# Reading a nanobody interface on the protease Prp

The surface in question belongs to Prp, a ribosomal processing cysteine protease from Eubacteriales. Here a helix lies beside an exposed strand, and an acidic loop joins the two. A binder meets hydrophobic side chains, negative charges and backbone groups available for hydrogen bonding.

The target sequence: MICVRLYFKNYNLYRFRVEGHANYSRHGSDIVCAGVSTLVLTTINSIDAFLDETISINEQDEKKGIIDCTFLERENGVYNAQTTILLKSMVLGLESIEQKYGEYISIKKLKPKDFR

The starting nanobody: QVQLVESGGGLVQAGGSLRLSCAASGRTDYIGLMGWYRQAPGKQRELVAAILGRRITRYGDFVKGRFTISRGNAKNTVYLQMNSLSVEDTAVYYCAAGYKFLISLDIADESKYAYWGQGTQVTVSS

Folding the sequences together gives this model.
């Protein structure tokens, strides 16, 4: 199962963590892994190519299926509207995948009080 | 071919600061990954900091906020600002570079770096 953790403060995403693999079963799990990876990586690279955001890689391991990123300006309360739209687009895509393939992906939205 | 030239190394007292620079020359239009590795005598080479594209960064765990990697205005130069240095930071620091890639964020993987500098010595005295 792919576990997605989305970290919010002031209703704005500032960090996300994607970890695990869709457990292999027939062809469905391969599609979910490929879709999630492409969506996440394209979003990160689009933000870097087009916008002024500092993206800190907290952890990454392709073998374990781990990507954990923090957007440093957003962590400090500075929310670029264009970055917000791209991140919302990523979340919409992830939620759409979860709606169809919910046995392979789980999304959790976290706020500061959830970390304590 | 790409050549990397490090500068800014030297001797510094514990608690001090240094700024390392690395300039890339040659066929640099495809370079999108740059970073710093270090190797102390008898230890394996380890990631200090990496930058992919403009501002996607990764730091070695031992850095703990003390170091900052950045790209200069001429995108072929990378800097490492090193603050709060300790004796444990004594090593040869290598600049490394790789091609731009979009489908992976594994920028700590040494195999992503096709080009390496000769290294610059950083010595932290107590």
């Amino acid at each position: 199962m792919i576990c997605v953790r989305l970290y919010f403060k002031n209703y704005n995403l500032y960090r996300f963590r994607v970890e695990g693999h869709a457990n292999y079963s027939r062809h469905g799990s391969d599609i979910v892994c490929a879709g999630v990876s492409t969506l996440v990586l394209t979003t990160i690279n689009s933000i870097d190519a087009f916008l002024d955001e500092t993206i800190s890689i907290n952890e990454q391991d392709e073998k374990k299926g781990i990507i954990d990123c923090t957007f440093l300006e957003r962590e400090n309360g500075v929310y670029n509207a264009q970055t917000t739209i791209l991140l919302k687009s990523m979340v919409l895509g992830l939620e759409s995948i979860e709606q169809k393939y919910g046995e392979y992906i789980s999304i959790k939205k976290l706020k500061p009080k959830d970390f304590r | 071919q790409v050549q990397l030239v490090e500068s800014g190394g030297g001797l510094v007292q514990a608690g001090g600061s240094l700024r390392l620079s690395c300039a890339a020359s040659g066929r640099t239009d495809y370079i999108g990954l740059m970073g710093w590795y270090r190797q102390a005598p008898g230890k394996q080479r380890e990631l200090v900091a990496a930058i992919l594209g403009r501002r996607i960064t990764r730091y070695g765990d031992f850095v703990k906020g003390r170091f900052t990697i950045s790209r200069g205005n001429a995108k072929n130069t990378v800097y490492l600002q090193m603050n709060s240095l300790s004796v444990e930071d004594t090593a040869v620091y290598y600049c490394a570079a790789g091609y731009k890639f979009l489908i992976s964020l594994d920028i700590a993987d040494e195999s992503k770096y096709a080009y390496w500098g000769q290294g610059t010595q950083v010595t932290v005295s107590s």

Every structure below is a computed model, and every binding outcome is a prediction rather than a measurement. Residues are numbered sequentially along each chain, without an antibody numbering scheme.

The nanobody's CDR2 loop lies along target residues Ile55 to Ile57 and reaches Asp48 on the helix, while CDR3 covers target Leu41, Asn45, Gln60 and Glu62. Each trial mutates the best nanobody so far, called the template, and is judged against it.

## 1. p.Thr57Leu and p.Arg58Tyr

Is binding to Prp diminished in the variant with p.Thr57Leu and p.Arg58Tyr?

Result: Yes, predicted binding is greatly diminished.

Binder Thr57 forms backbone hydrogen bonds with target Ile55 and Ile57, and binder Arg58 rests against the latter. The variant cannot be placed reliably on Prp, and the two mutations' effects cannot be separated.

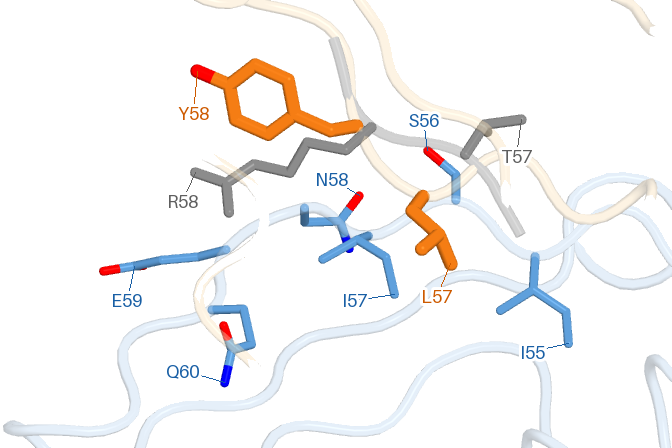
p.Thr57Leu and p.Arg58Tyr laid onto the template's pose near target Ile55 to Gln60, with old side chains gray, new ones orange and target residues blue. Here and below, any dashes link polar atoms that lie close in one sampled model; only those that persist from model to model count as bonds in the text.

## 2. p.Gly53Leu and p.Leu102His

After p.Gly53Leu and p.Leu102His, does binding go down?

Result: Yes, it goes far down in the prediction.

Binder Gly53 grazes target Asp48, while binder Leu102 meets target Asn45 through packing and a backbone hydrogen bond. No dependable complex emerges. Leucine might crowd the glycine's site, or histidine might fit poorly against the helix.

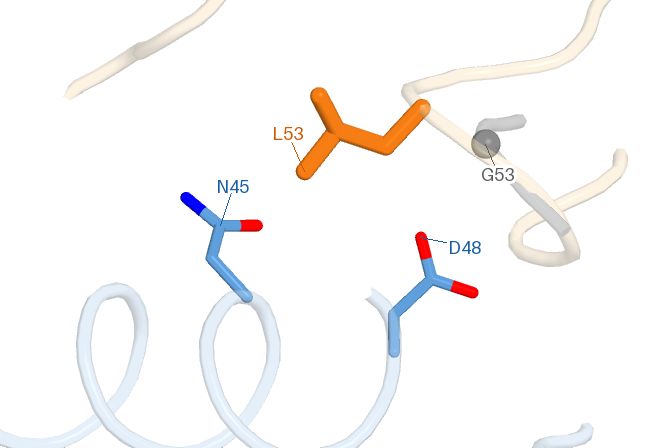
p.Gly53Leu beside target Asn45 and Asp48.

## 3. p.Thr57Leu and p.Arg58His

Would you keep or drop the variant with p.Thr57Leu and p.Arg58His?

Result: Drop it; modelled binding suffers badly.

The same strand-binding positions change as in trial 1, again leaving the pose uncertain. Suspicion falls on the shared leucine, although both variants also lose binder Arg58.

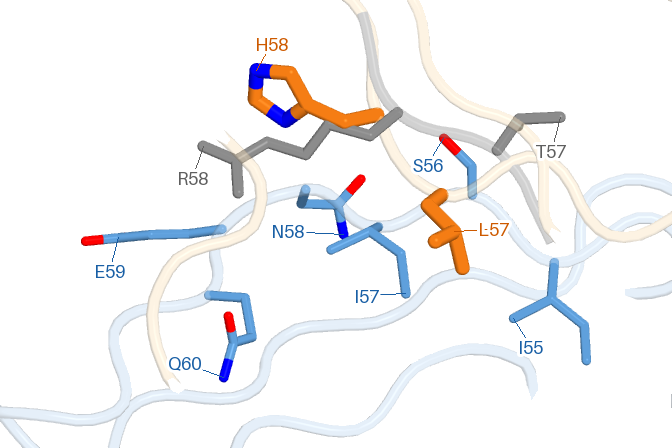
p.Thr57Leu and p.Arg58His overlaid on the template's pose along target Ile55 to Gln60.

## 4. p.Ile103Leu

Does p.Ile103Leu improve or worsen binding?

Result: It worsens predicted binding sharply.

Binder Ile103 only brushes target Leu41, yet moving its side-chain branch leaves no convincing pose. So faint a contact does not explain the loss.

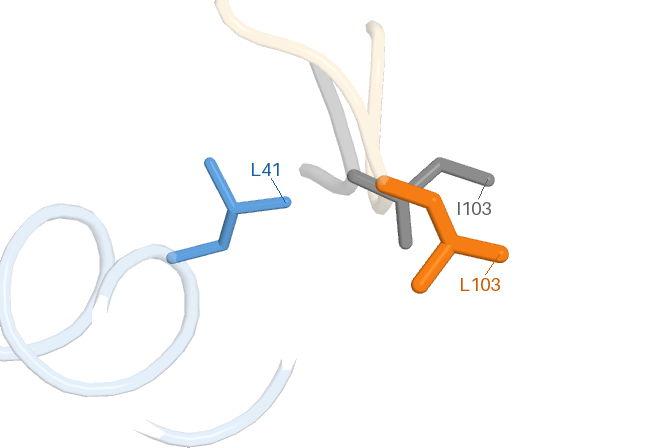
p.Ile103Leu next to target Leu41.

## 5. p.Arg54Met and p.Arg58Lys

Judge p.Arg54Met with p.Arg58Lys: does binding drop?

Result: Yes, computed binding drops steeply.

Binder Arg54 hydrogen-bonds to the backbone of target Asp48, Ala49 and Leu51 and forms a salt bridge with Asp52. Methionine offers neither the charge nor the side-chain donors that suit this helix end. That is a plausible cause, but the variant's placement is unresolved, and binder Arg58 changes too.

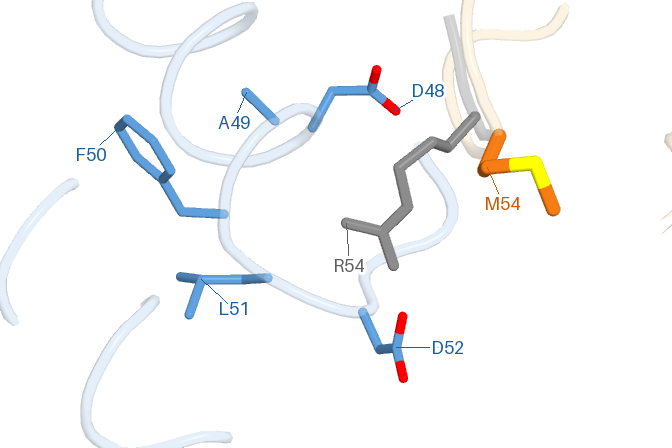
p.Arg54Met superimposed on the template's pose near target Asp48 to Asp52.

## 6. p.Arg55Asn and p.Leu102Thr

Is binding diminished by p.Arg55Asn and p.Leu102Thr?

Result: Yes, it is predicted to be severely diminished.

Binder Arg55 lies across target Glu53 and Thr54 and pairs with Glu73. Short, neutral asparagine cannot make that salt bridge, and threonine may disturb the fit at target Asn45. Without a trustworthy pose, both explanations remain inferences.

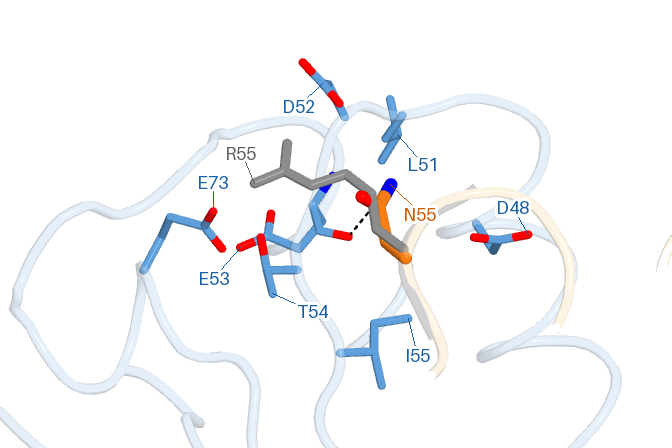
p.Arg55Asn among target Asp52, Glu53, Thr54 and Glu73.

## 7. p.Leu52Asp

Does binding go down after p.Leu52Asp?

Result: Yes, expected binding goes down a long way.

Binder Leu52 makes only glancing contact with target Asp48. Aspartate could bring charge repulsion or unsettle CDR2, but the modelled complex is too uncertain to tell.

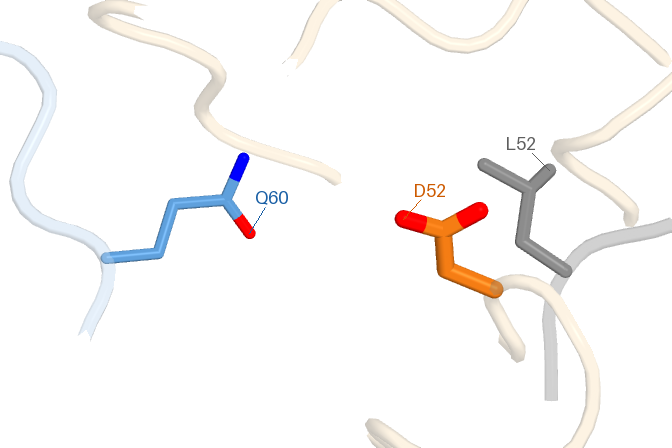
p.Leu52Asp with target Gln60.

## 8. p.Thr57Val

Would you keep the p.Thr57Val variant or drop it?

Result: Keep it; predicted binding improves greatly.

Valine preserves the backbone hydrogen bonds to target Ile55 and Ile57 and adds packing against Ser56. It has threonine's branched shape with a methyl replacing the hydroxyl, which probably suits this strand pairing better. The gain comes even though binder Asp106 stops packing against target Glu62. This variant becomes the template.

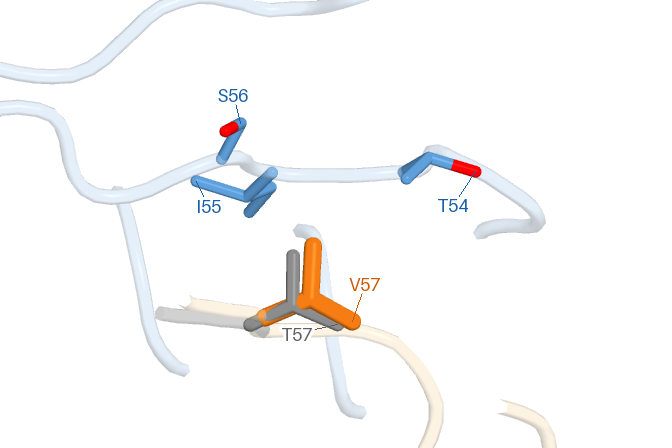
p.Thr57Val against target Thr54, Ile55 and Ser56.

## 9. p.Ile56Leu and p.Ser104Ala

Do p.Ile56Leu and p.Ser104Ala improve or worsen binding?

Result: They make modelled binding much worse.

Binder Ile56 nestles among target Ile44, Asp48, Ile55 and Ile57. Leucine retains only the Ile57 packing, though its backbone bonds to Asp48. Alanine trades serine's hydrogen bond to target Glu62 for a backbone bond to Gln60. Binder Arg54 and Leu102 also lose some helix contacts, suggesting that the disturbance spreads.

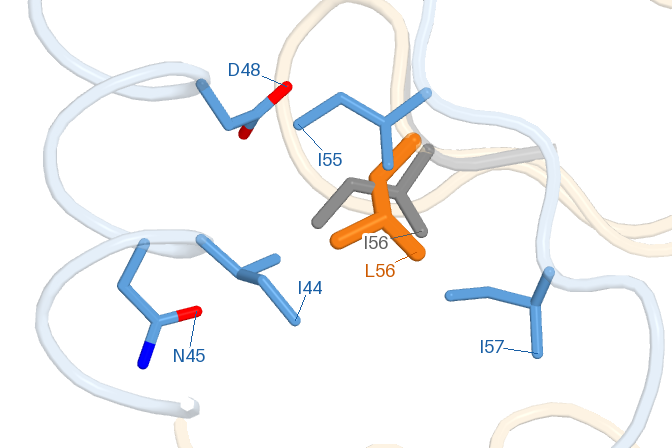
p.Ile56Leu amid target Ile44, Asp48, Ile55 and Ile57.

## 10. p.Tyr30Asp and p.Val57Ile

Consider p.Tyr30Asp with p.Val57Ile: does binding drop?

Result: No, it holds about steady in the prediction.

Binder position 30, in CDR1, has no lasting contact with Prp either way. At binder position 57, isoleucine keeps valine's contacts and also reaches target Thr54. Both are beta-branched, a shape that favors strands and may explain the tolerance. The template stays.

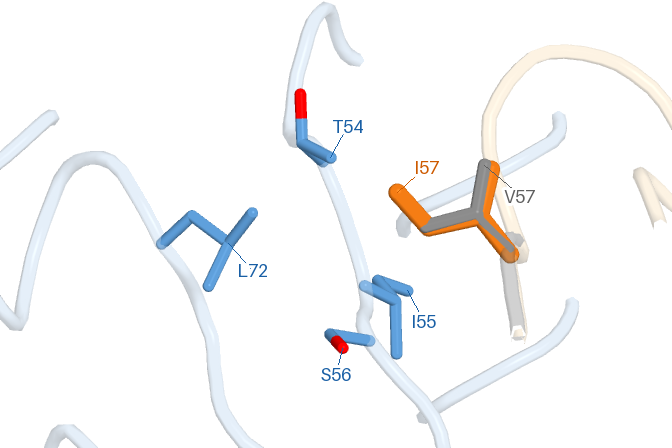
p.Val57Ile near target Thr54, Ile55, Ser56 and Leu72.

## 11. p.Leu105Tyr and p.Asp106Gln

Is binding diminished with p.Leu105Tyr and p.Asp106Gln?

Result: No, computed binding is essentially unchanged.

Tyrosine keeps leucine's packing against target Leu41 and Ile44, extends to Ile57, Gln60 and Ile67, and hydrogen-bonds to Asn45 and the Leu41 backbone. Glutamine touches target Gln60 and Glu62 but loses a backbone bond to Gln60. The wider contact brings no net predicted gain, so neither mutation is carried forward.

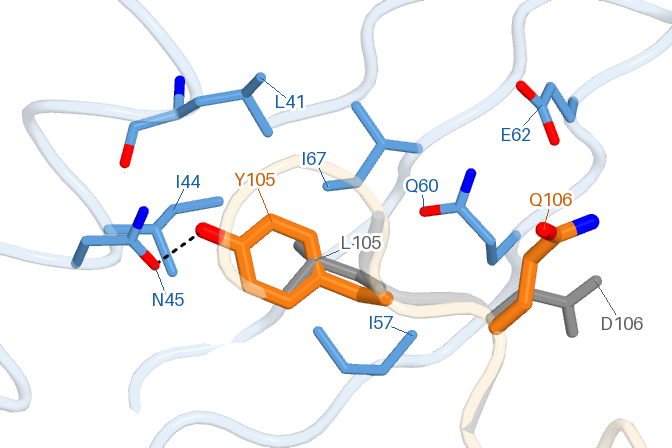
p.Leu105Tyr and p.Asp106Gln with target Leu41, Ile44, Asn45, Gln60 and Glu62.

## 12. p.Leu102Gln

After p.Leu102Gln, does binding go down?

Result: Yes, it is predicted to fall heavily.

Binder Leu102 leans on target Asn45 and bonds to it through the backbone, whereas glutamine holds no stable contact. Since even the backbone bond goes, leucine may help position CDR3.

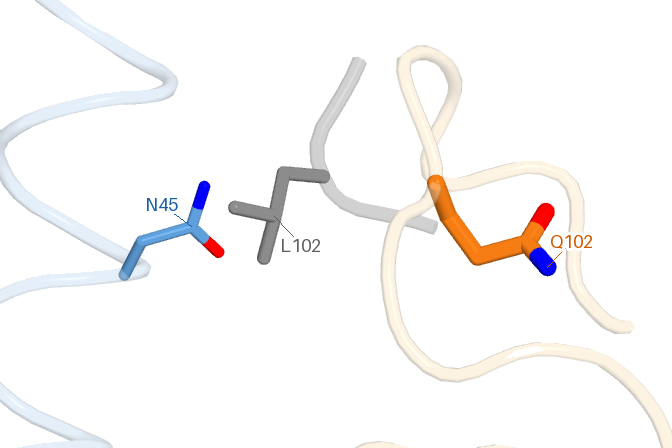
p.Leu102Gln beside target Asn45.

## 13. p.Arg55Gly and p.Arg58Ser

Would you keep or drop p.Arg55Gly with p.Arg58Ser?

Result: Drop the pair; expected binding suffers greatly.

Glycine retains the backbone bonds to target Asp48 and Ile55, but loses the salt bridges to Asp52 and Glu73, the Thr54 hydrogen bond and the packing along the loop. Serine scarcely reaches target Ile57, where arginine rested. Backbone pairing alone appears insufficient.

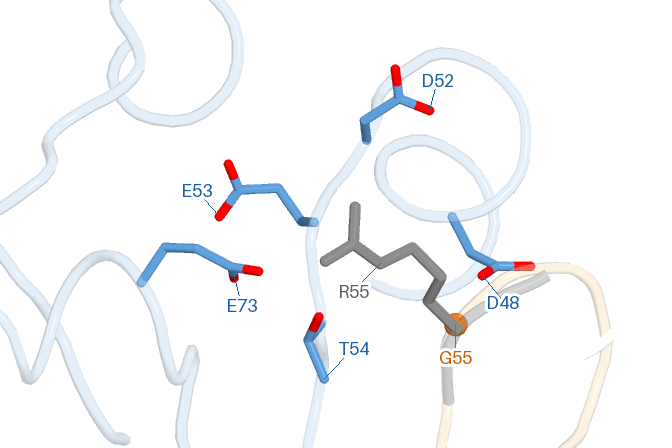
p.Arg55Gly facing target Asp48, Asp52, Glu53, Thr54 and Glu73.

## 14. p.Ile103Phe and p.Ile107Met

Can you tell whether p.Ile103Phe and p.Ile107Met improve or worsen binding?

Result: They improve predicted binding.

Where binder Ile103 skimmed target Leu41, phenylalanine settles against both Thr38 and Leu41. Methionine gives binder position 107, previously without steady contact, a hold on target Ile57. Added hydrophobic packing from either or both probably helps, although binder Asp106 loses its packing against target Gln60. Both mutations join the template.

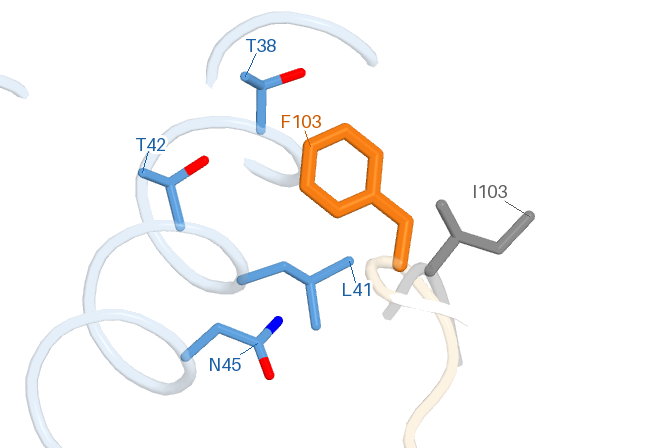
p.Ile103Phe by target Thr38, Leu41, Thr42 and Asn45.

## 15. p.Val57Leu and p.Leu102Arg

Judge p.Val57Leu with p.Leu102Arg: does binding drop?

Result: Yes, modelled binding drops sharply.

Binder Val57 pairs with the target strand, while binder Leu102 has no persistent contact in this template. The variant yields no credible pose. Losing beta-branching may weaken the pairing, or arginine may disrupt CDR3.

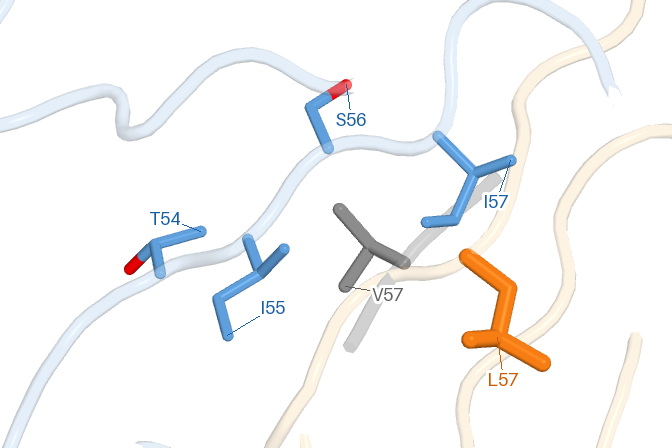
p.Val57Leu placed on the template's pose along target Thr54 to Ile57.

## 16. p.Tyr30Gly and p.Asp109Thr

Is binding diminished by p.Tyr30Gly and p.Asp109Thr?

Result: No; it is predicted to be enhanced.

Neither binder position touches Prp consistently, before or after, so contacts do not explain the gain. Altered loop shape or less negative charge near an acidic target might contribute. Both mutations enter the template.

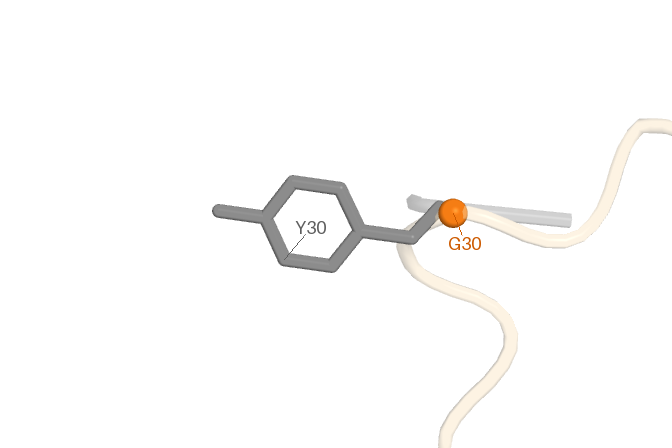
p.Tyr30Gly, with no target residue close enough to draw.

## 17. p.Val57Leu and p.Arg58Glu

Does binding go down after p.Val57Leu and p.Arg58Glu?

Result: Yes, computed binding goes far down.

Binder Val57 and Arg58 lie against target Ser56 and Ile57, respectively, and their replacements leave no reliable complex. Leucine is again suspect, but glutamate also reverses a charge near an acidic surface. The template stays.

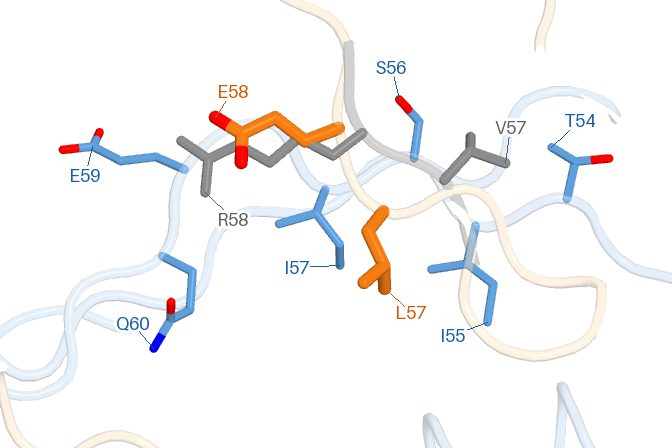
p.Val57Leu and p.Arg58Glu laid over the template's pose near target Ser56, Ile57 and Glu59.

## What Prp wants from a binder

The best design is the trial 16 variant, carrying p.Tyr30Gly, p.Thr57Val, p.Ile103Phe, p.Ile107Met and p.Asp109Thr. Its interface is modelled with confidence, and its predicted binding is far better than that of the starting nanobody.

Its sequence: QVQLVESGGGLVQAGGSLRLSCAASGRTDGIGLMGWYRQAPGKQRELVAAILGRRIVRYGDFVKGRFTISRGNAKNTVYLQMNSLSVEDTAVYYCAAGYKFLFSLDMATESKYAYWGQGTQVTVSS

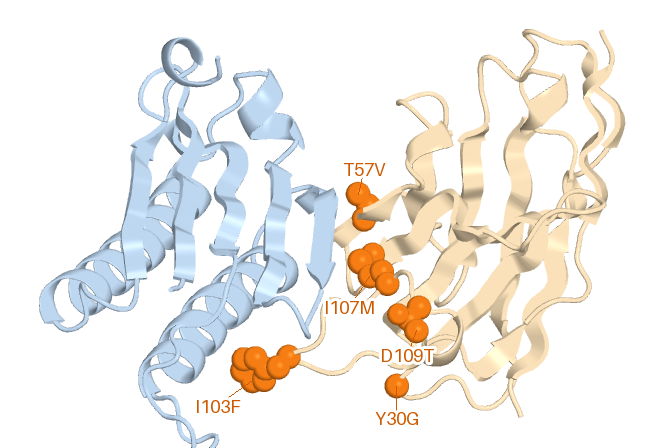
The final complex, with Prp pale blue, the nanobody pale orange and side chains that differ from the start as orange spheres.

The predictions favor a CDR2 that pairs with the target strand and presents arginines at binder positions 54 and 55 to the helix end and acidic loop. Binder Ile56 fits between helix and strand, and Arg58 rests on target Ile57. The clearest single preference is for small, nonpolar, beta-branched valine at binder position 57, where isoleucine also appears tolerated.

In CDR3, the predictions favor hydrophobic side chains: Leu102 near target Asn45, Phe103 against target Leu41, and Leu105 among target Leu41, Ile44 and Ile67, with tyrosine apparently an acceptable alternative at 105. Binder Phe103 and Met107 are supported only as a pair, as are Gly30 and Thr109, and the methionine's contact does not persist in the final model.

The binder substitutions disfavored on their own are aspartate at 52, glutamine at 102 and leucine at 103. On the less direct evidence of paired mutations, the predictions also argue against leucine at 56 or 57 and against giving up the CDR2 arginines.